# Nanobody mutations against a bacterial plasmid maintenance system killer

The site on this bacterial plasmid maintenance system killer poses a problem of mixed charge. Carboxylates lie along its strands and loops, while a short helix interleaves acidic residues with arginines, so a binder must meet both charges at close quarters.

Target sequence: MIKSFADRDTERLFMGRKSRAIPEQARRRAQVKLAQLNRVESVEELARPPGNRLHKLSGDREGQWSVSINARYRICFLFEDGDAHDVEVTDYH

Starting nanobody, 126 residues: EVQLVESGGGLVQAGDSLRLSCTASGRTSRLSAMAWFRQAPGKEREFVSVIRLRGGSTDYADSVRGRFSISADSAKNTVYLQMNSLKPEDTAVYYCAVTSGRNTNRYRDPDGFYHWGQGTQVTVSS

Backbone model:
């Protein structure tokens, strides 16, 4: 389950509210991915569908995972003991 | 969770200085930045300053650059805002905020932060 968010924009997006974390035309796709993240019991379940492009991050985001929303936006999060933490919708960098 | 307590607000005259502090407690190890925002009556909450907790880099709103200085004491989980050469236009409630987000482009937006303090009043009379 999702236990925490990194910022208010991501929390609003998950709650189905207006958010500046992602353009309006991509909000539904982001909410589908966030709902999947909230349902999984292991991070490996996020490898399906392949379009999630599930992978670990390095550098400034060492220890985080990434799930793709589209060509520009992703969900970054920590995954510990079946839960997602510091969930952040952000662009690729 | 994270709790934030601001202090140091008050009533001063134009040209005076104040130092605000904000202490974070609870689950603080994942925090990436701490910031000050302010809100004058009838206005939206506006960015004042931010410090990145890794590396210590800082940013300021143009209206306060050169007069205000943000710093952090990581041993105490505390951030400070030194406010010099205060003007009546600086009158506002000052809020401390924190984020664990790593997208620095969001650090001037209130919605790029998650946990907020209760605010401390700063009033600058002419």

Numbering is sequential along each chain and follows no antibody scheme. Every structure, gain, loss and neutral result below is computed, not measured.

The starting nanobody engages the target mainly through CDR3. Binder residues 99–103 run past target A6, D86, E88 and T90, while residues 106–114 meet the target's helix around R8 and its loop residue R20. Binder R30, in CDR1, forms salt bridges to target E80 and D86. All mutations are in the binder, in CDR3 unless stated, and each variant is built on and compared with the current lead.

## N105R

N105R is predicted to be favorable for binding. N105 has no lasting contact, whereas the longer, cationic arginine forms a salt bridge to target D91 and both touches and hydrogen-bonds to target H93. This variant becomes the current lead.

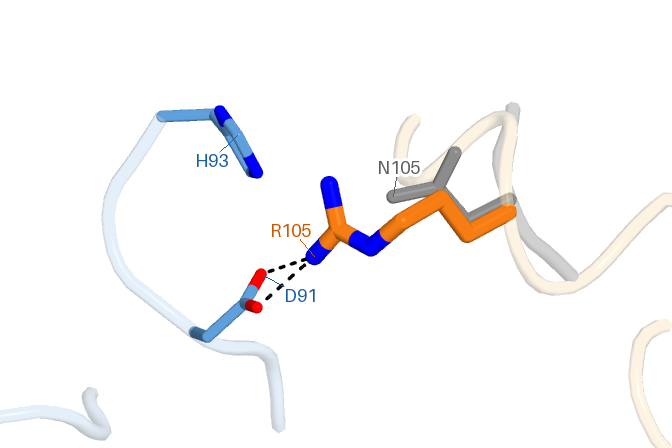
N105R beside target D91 and H93, with the old side chain gray, the new one orange and target residues blue. Each close-up shows one of several predicted models, with close polar atoms joined by dashes; the text goes by what most predictions agree on, which may be fewer bonds.

## S100D and R102S

In the model, S100D with R102S renders the binder far less sticky, leaving no reliable pose. In the lead, S100 hydrogen-bonds to target D86, and R102 contacts target D60, R61 and E88. The pair shortens that arginine and brings a carboxylate toward an acidic strand; either could do harm. Both are dropped.

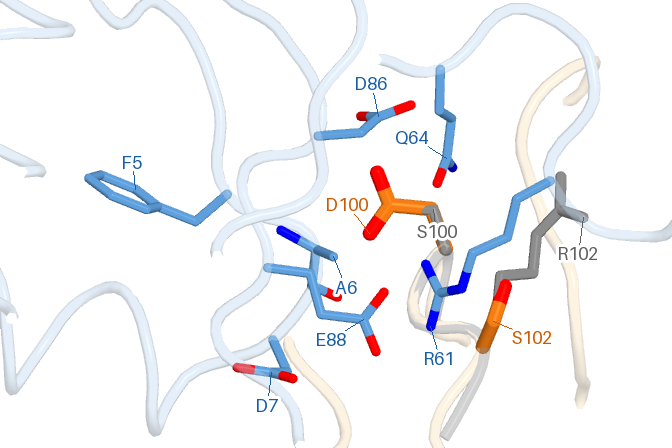
S100D and R102S, overlaid on the lead's pose, near target A6, R61, D86 and E88.

## G101R

Our model suggests that G101R greatly hinders recognition of the target. Glycine only grazes target A6 and E88, while arginine forms salt bridges to target D7 and E88. However, the hydrogen bonds from S100 to target D86 and from R105 to target H93 disappear. The larger residue may unsettle its neighbors in this loop, and the lead is unchanged.

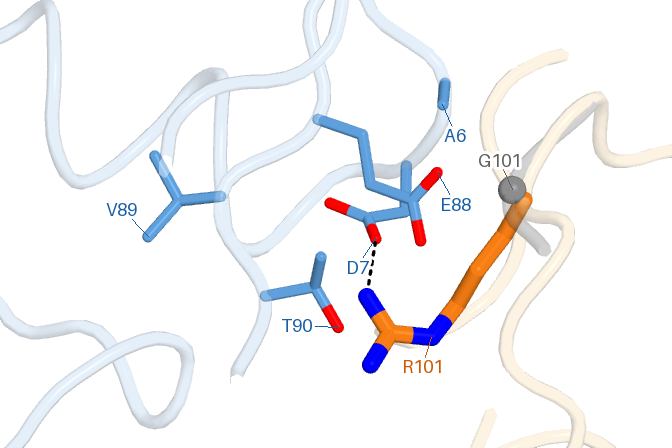
G101R among target A6, D7, E88, V89 and T90.

## R30A, R52K and T99I

By the calculation, R30A (CDR1), R52K (CDR2) and T99I together appear to compromise binding severely. Alanine gives up the salt bridge to target D86, and isoleucine lacks the hydroxyl that bonds to the backbone of target A6. Position 52 has no stable contact either way. Binder R27 finds target E80, but R102 and N103 lose their backbone bonds to target E88. The set is discarded.

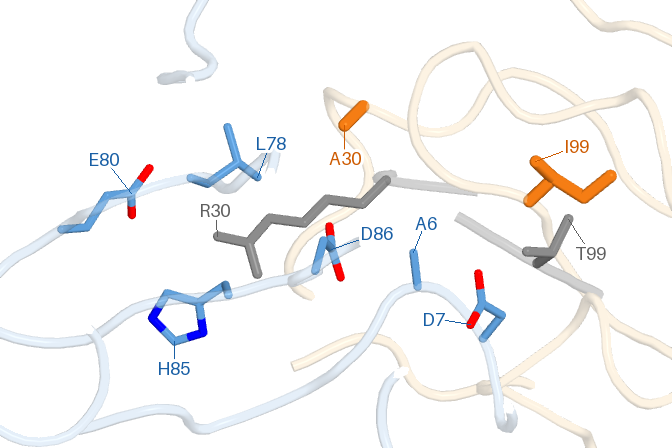
R30A and T99I near target A6, L78, E80 and D86.

## S100D

The S100D variant's predicted affinity sinks far below the lead's, and no dependable pose emerges. Aspartate alone therefore reproduces the collapse seen with R102S. It replaces a hydroxyl that bonds to target D86 with a charge that probably repels it. Serine stays.

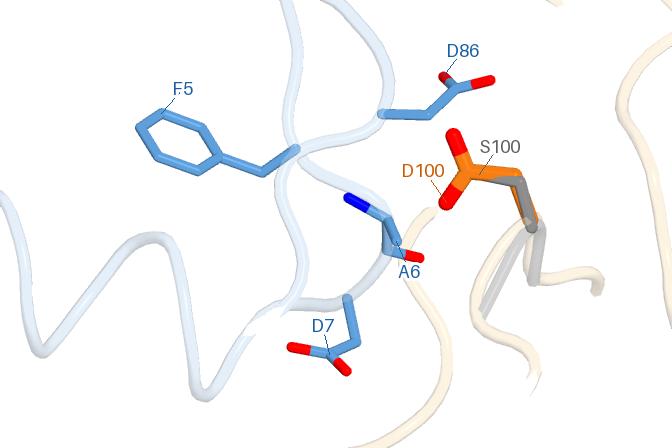
S100D, overlaid on the lead's pose, near target F5, A6, D7 and D86.

## S100V

Engineered into the current lead, S100V greatly loosens modelled binding. Valine rests against target A6 and D86 but cannot supply serine's hydrogen bond, and R105 loses its bond to target H93. A branched, wholly nonpolar group may sit poorly beside this carboxylate. It is not kept.

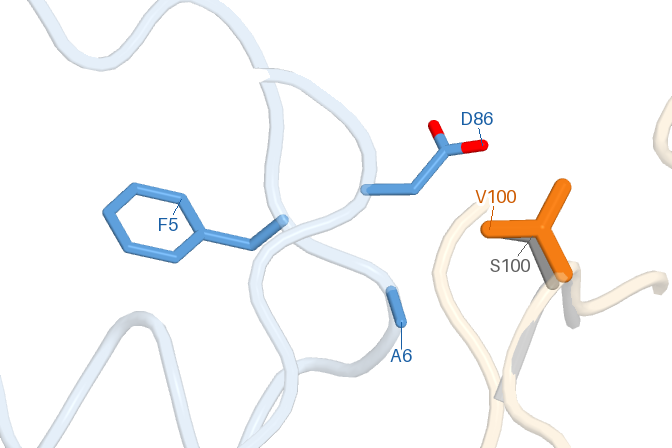
S100V beside target F5, A6 and D86.

## S100P, R102Y and F113E

S100P, R102Y and F113E are together predicted to be highly unfavorable, with no credible pose. They remove the hydroxyl facing target D86 and the cation near target D60, and add an acid where the binder's backbone bonds to target R8. Their effects cannot be separated, and none is retained.

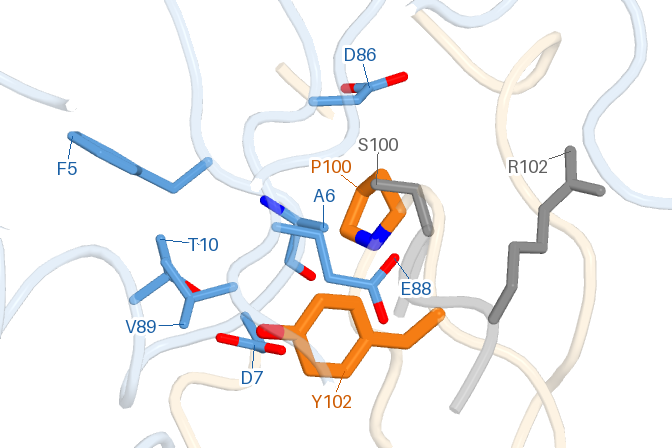
S100P and R102Y, overlaid on the lead's pose, near target A6, D86 and E88.

## T99V, G112P and Y114S

T99V, G112P and Y114S make the modelled binder much less sticky, and its placement becomes uncertain. Valine removes the hydroxyl that bonds to target A6, proline constrains a backbone that brushes target D7, and serine removes the ring lying against target D7, R8 and E11. Any of these could contribute. The lead stands.

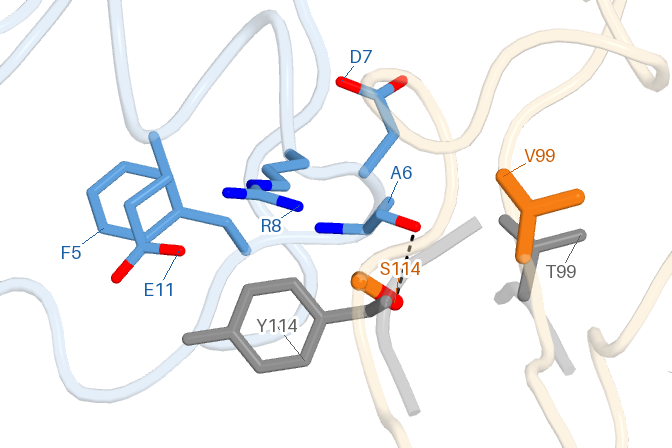
T99V and Y114S near target A6, D7, R8 and E11.

## R30S, S100L and F113R

Our model suggests that R30S, S100L and F113R sharply impair recognition, yielding no trustworthy pose. Both the R30 salt bridge and the S100 hydroxyl that address target D86 are removed, and a cation is introduced near target R8. No single cause is isolated, and all are dropped.

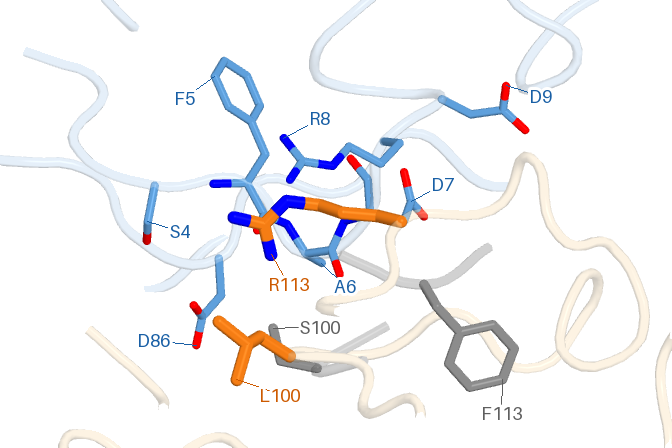
S100L and F113R, overlaid on the lead's pose, near target A6, R8, D9 and D86.

## R102F, D111E and Y114F

In the prediction, R102F, D111E and Y114F appear to compromise binding. F102 keeps its backbone bond to target E88 but not the bond to target D60. E111 loses aspartate's salt bridge to target R12 while remaining near the like charge of target D9. F114 no longer bonds to target R8 or E11, and S100 releases target D86. These polar losses plausibly add up, and the variant is set aside.

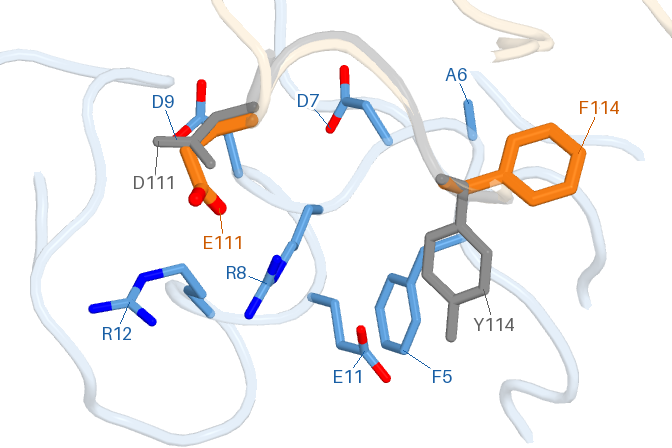
D111E and Y114F beside target R8, D9, E11 and R12.

## S100M, R102K and Y114F

With S100M, R102K and Y114F, predicted affinity stays about level with the lead. M100 lacks the hydroxyl for target D86 but lies against it and forms a backbone bond to target A6. K102 retains the backbone bond to target E88. F114 loses the bond to target E11 yet preserves the ring contacts and the backbone bond to target R8. These hydroxyls thus seem dispensable in this combination, which is not carried forward.

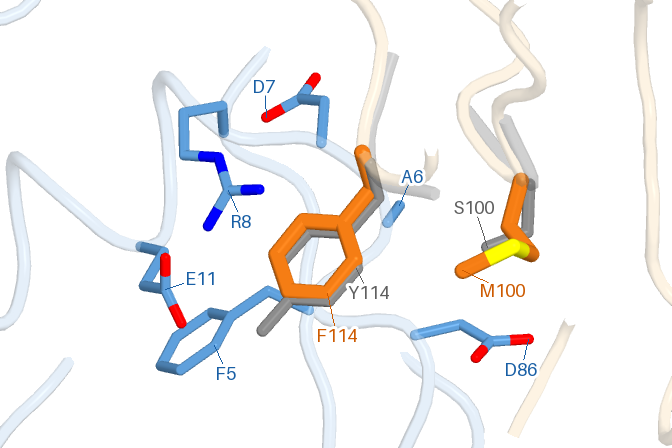
S100M and Y114F near target A6, R8, E11 and D86.

## R105S

Introduced into the current lead, R105S roughly preserves modelled binding. Serine gives up all of arginine's contacts with target D91 and H93, so those contacts alone do not explain the earlier gain over asparagine. The lead keeps R105.

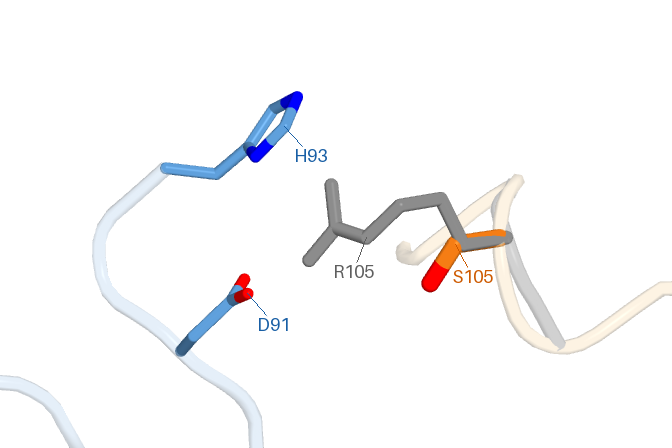
R105S near target D91 and H93.

## G101K and Y114Q

G101K with Y114Q is computed to be strongly unfavorable, and the complex has no well-defined pose. Lysine adds bulk between target A6 and E88, while glutamine removes the ring that covers target D7, R8 and E11. Either could be responsible; neither is kept.

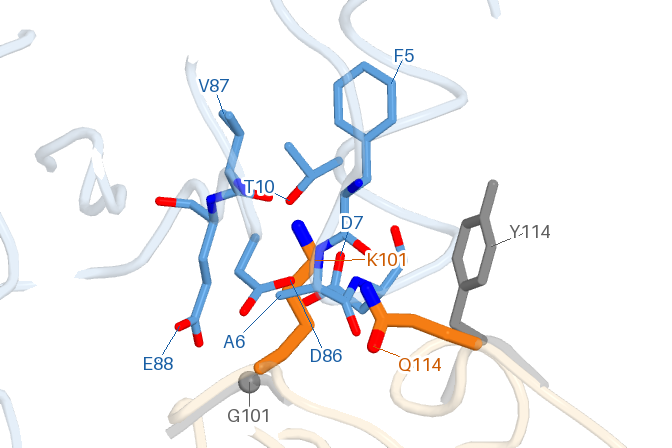
G101K and Y114Q, overlaid on the lead's pose, near target A6, D7, D86 and E88.

## S100P

S100P renders the binder less sticky in the model, though less drastically than aspartate or valine. Proline touches target A6 and D86 but has neither a hydroxyl nor a backbone NH to donate, which may account for the decline. Serine remains.

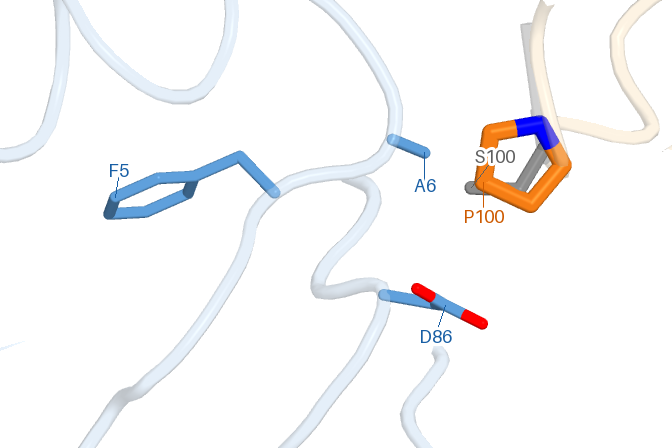
S100P beside target F5, A6 and D86.

## F113M

Our model suggests that F113M enhances recognition. Either residue contacts target R8 only through backbone hydrogen bonding. Elsewhere, R30 and S100 gain contact with target H85 and A6, respectively, while the hydrogen bonds from S100 to target D86 and R105 to target H93 are lost. The contacts do not clearly explain the gain. This variant becomes the current lead.

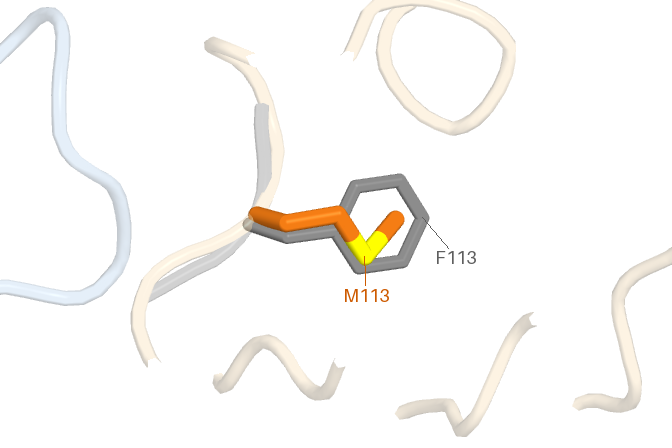
F113M, with no target residue close enough to be drawn.

## S100T, G101R and R105N

By the calculation, S100T, G101R and R105N appear to boost binding. T100 keeps the backbone bond to target A6 and restores the hydrogen bond to target D86. R101 forms salt bridges to target D7 and E88 and bonds to target T90 and the backbone of target V89. N105 surrenders the salt bridge to target D91, which N103 now hydrogen-bonds instead.

G101R alone was strongly unfavorable in the earlier lead, so its effect seems to depend on the surrounding loop, although no variant isolates which change accommodates it. All three mutations are carried forward.

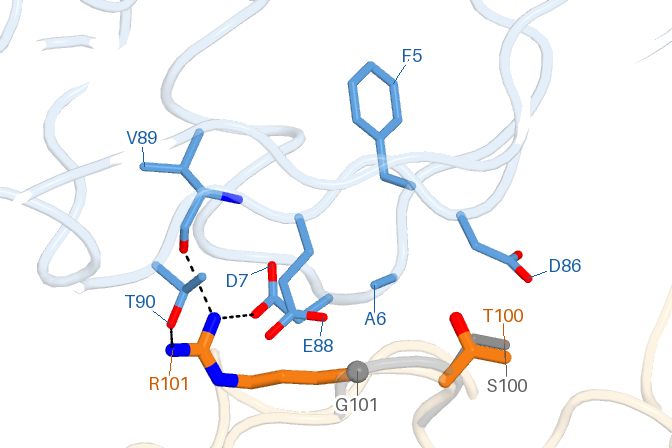
S100T and G101R among target A6, D7, D86, E88, V89 and T90.

## R102K and T104S

The predicted affinity of the R102K, T104S variant rises above the lead's. Lysine still lies against target R61 and keeps the backbone bond to target E88, but loses the bond to target D60. Position 104 has no persistent contact before or after. The contacts leave the gain unexplained, and both mutations join the current lead.

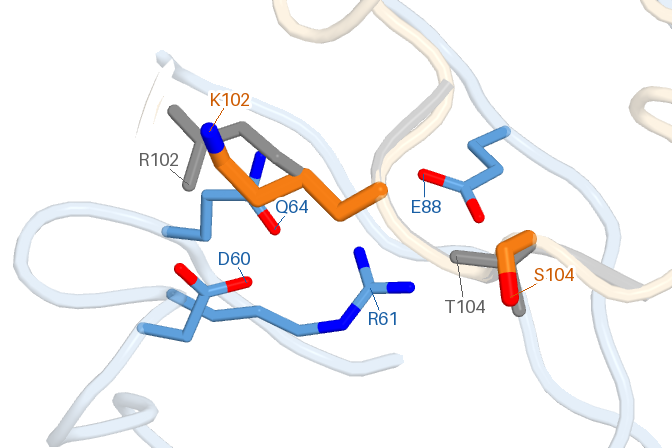
R102K and T104S near target D60, R61, Q64 and E88.

## T99F and Y114E

Built into the current lead, T99F and Y114E drastically loosen modelled binding, and no convincing pose remains. Phenylalanine replaces the small hydroxyl-bearing residue that bonds to target A6. Glutamate replaces the ring beside target D7 and E11, where it would probably be repelled. Both are discarded.

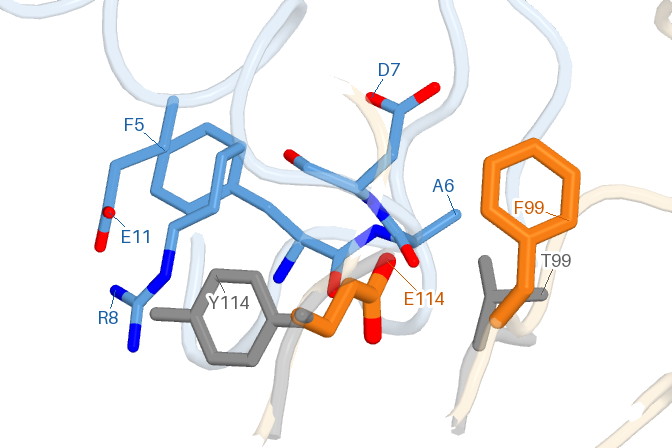
T99F and Y114E, overlaid on the lead's pose, near target A6, D7, R8 and E11.

## D109L

D109L is predicted to be very unfavorable. Aspartate forms a salt bridge to target R20, whereas leucine finds no lasting partner, and Y114 also loses a hydrogen bond to target R8. The charge pair probably helps secure this end of CDR3. Aspartate is retained.

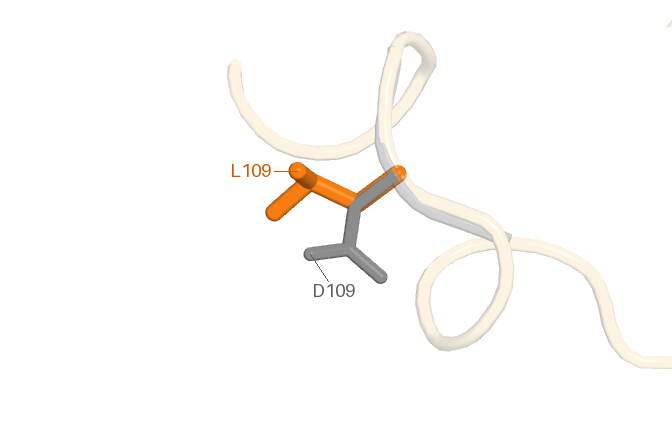
D109L, with the old binder overlaid on the new pose and no target residue close enough to be drawn.

## The resulting design and the target's preferences

The best design overall is the R102K, T104S variant. It differs from the start by S100T, G101R, R102K, T104S and F113M, position 105 having returned to asparagine. Its predicted binding is far better than the starting nanobody's, and its interface is modelled with confidence.

Final sequence: EVQLVESGGGLVQAGDSLRLSCTASGRTSRLSAMAWFRQAPGKEREFVSVIRLRGGSTDYADSVRGRFSISADSAKNTVYLQMNSLKPEDTAVYYCAVTTRKNSNRYRDPDGMYHWGQGTQVTVSS

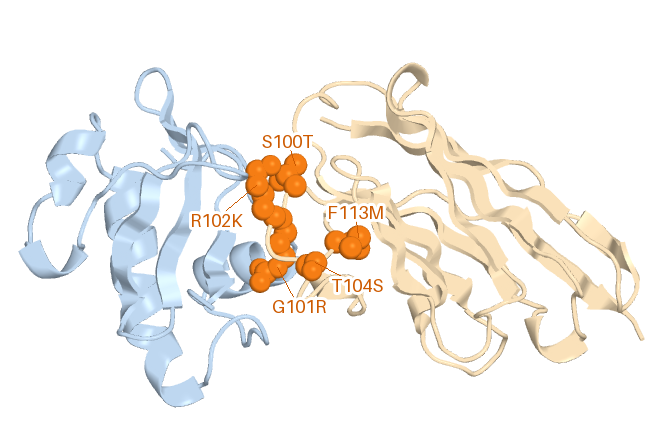
The whole final complex, with the target pale blue, the binder pale orange and side chains that differ from the start as orange spheres.

Along the target's acidic strand, the predictions favor hydrogen-bond donors and well-placed cations. Binder R30 and T100 address target D86, T99 bonds to the backbone of target A6, and K102 and N103 hold target E88 through their backbones. R101 links target D7 and E88, but is favored only in the later loop context. Position 105 accepts several polar residues.

Around the helix, they favor matched charges: binder R106 with target D9, D109 with target R20, and D111 with target R12. Binder residues 111, 113 and 114 bond through their backbones to target R8, with methionine preferred to phenylalanine at 113 and an aromatic ring apparently needed at 114.

The clearest changes to avoid are aspartate, valine or proline at 100 and leucine at 109. Removing R30, the T99 hydroxyl or the ring at 114 also accompanies large predicted losses, although each was tested only in combination.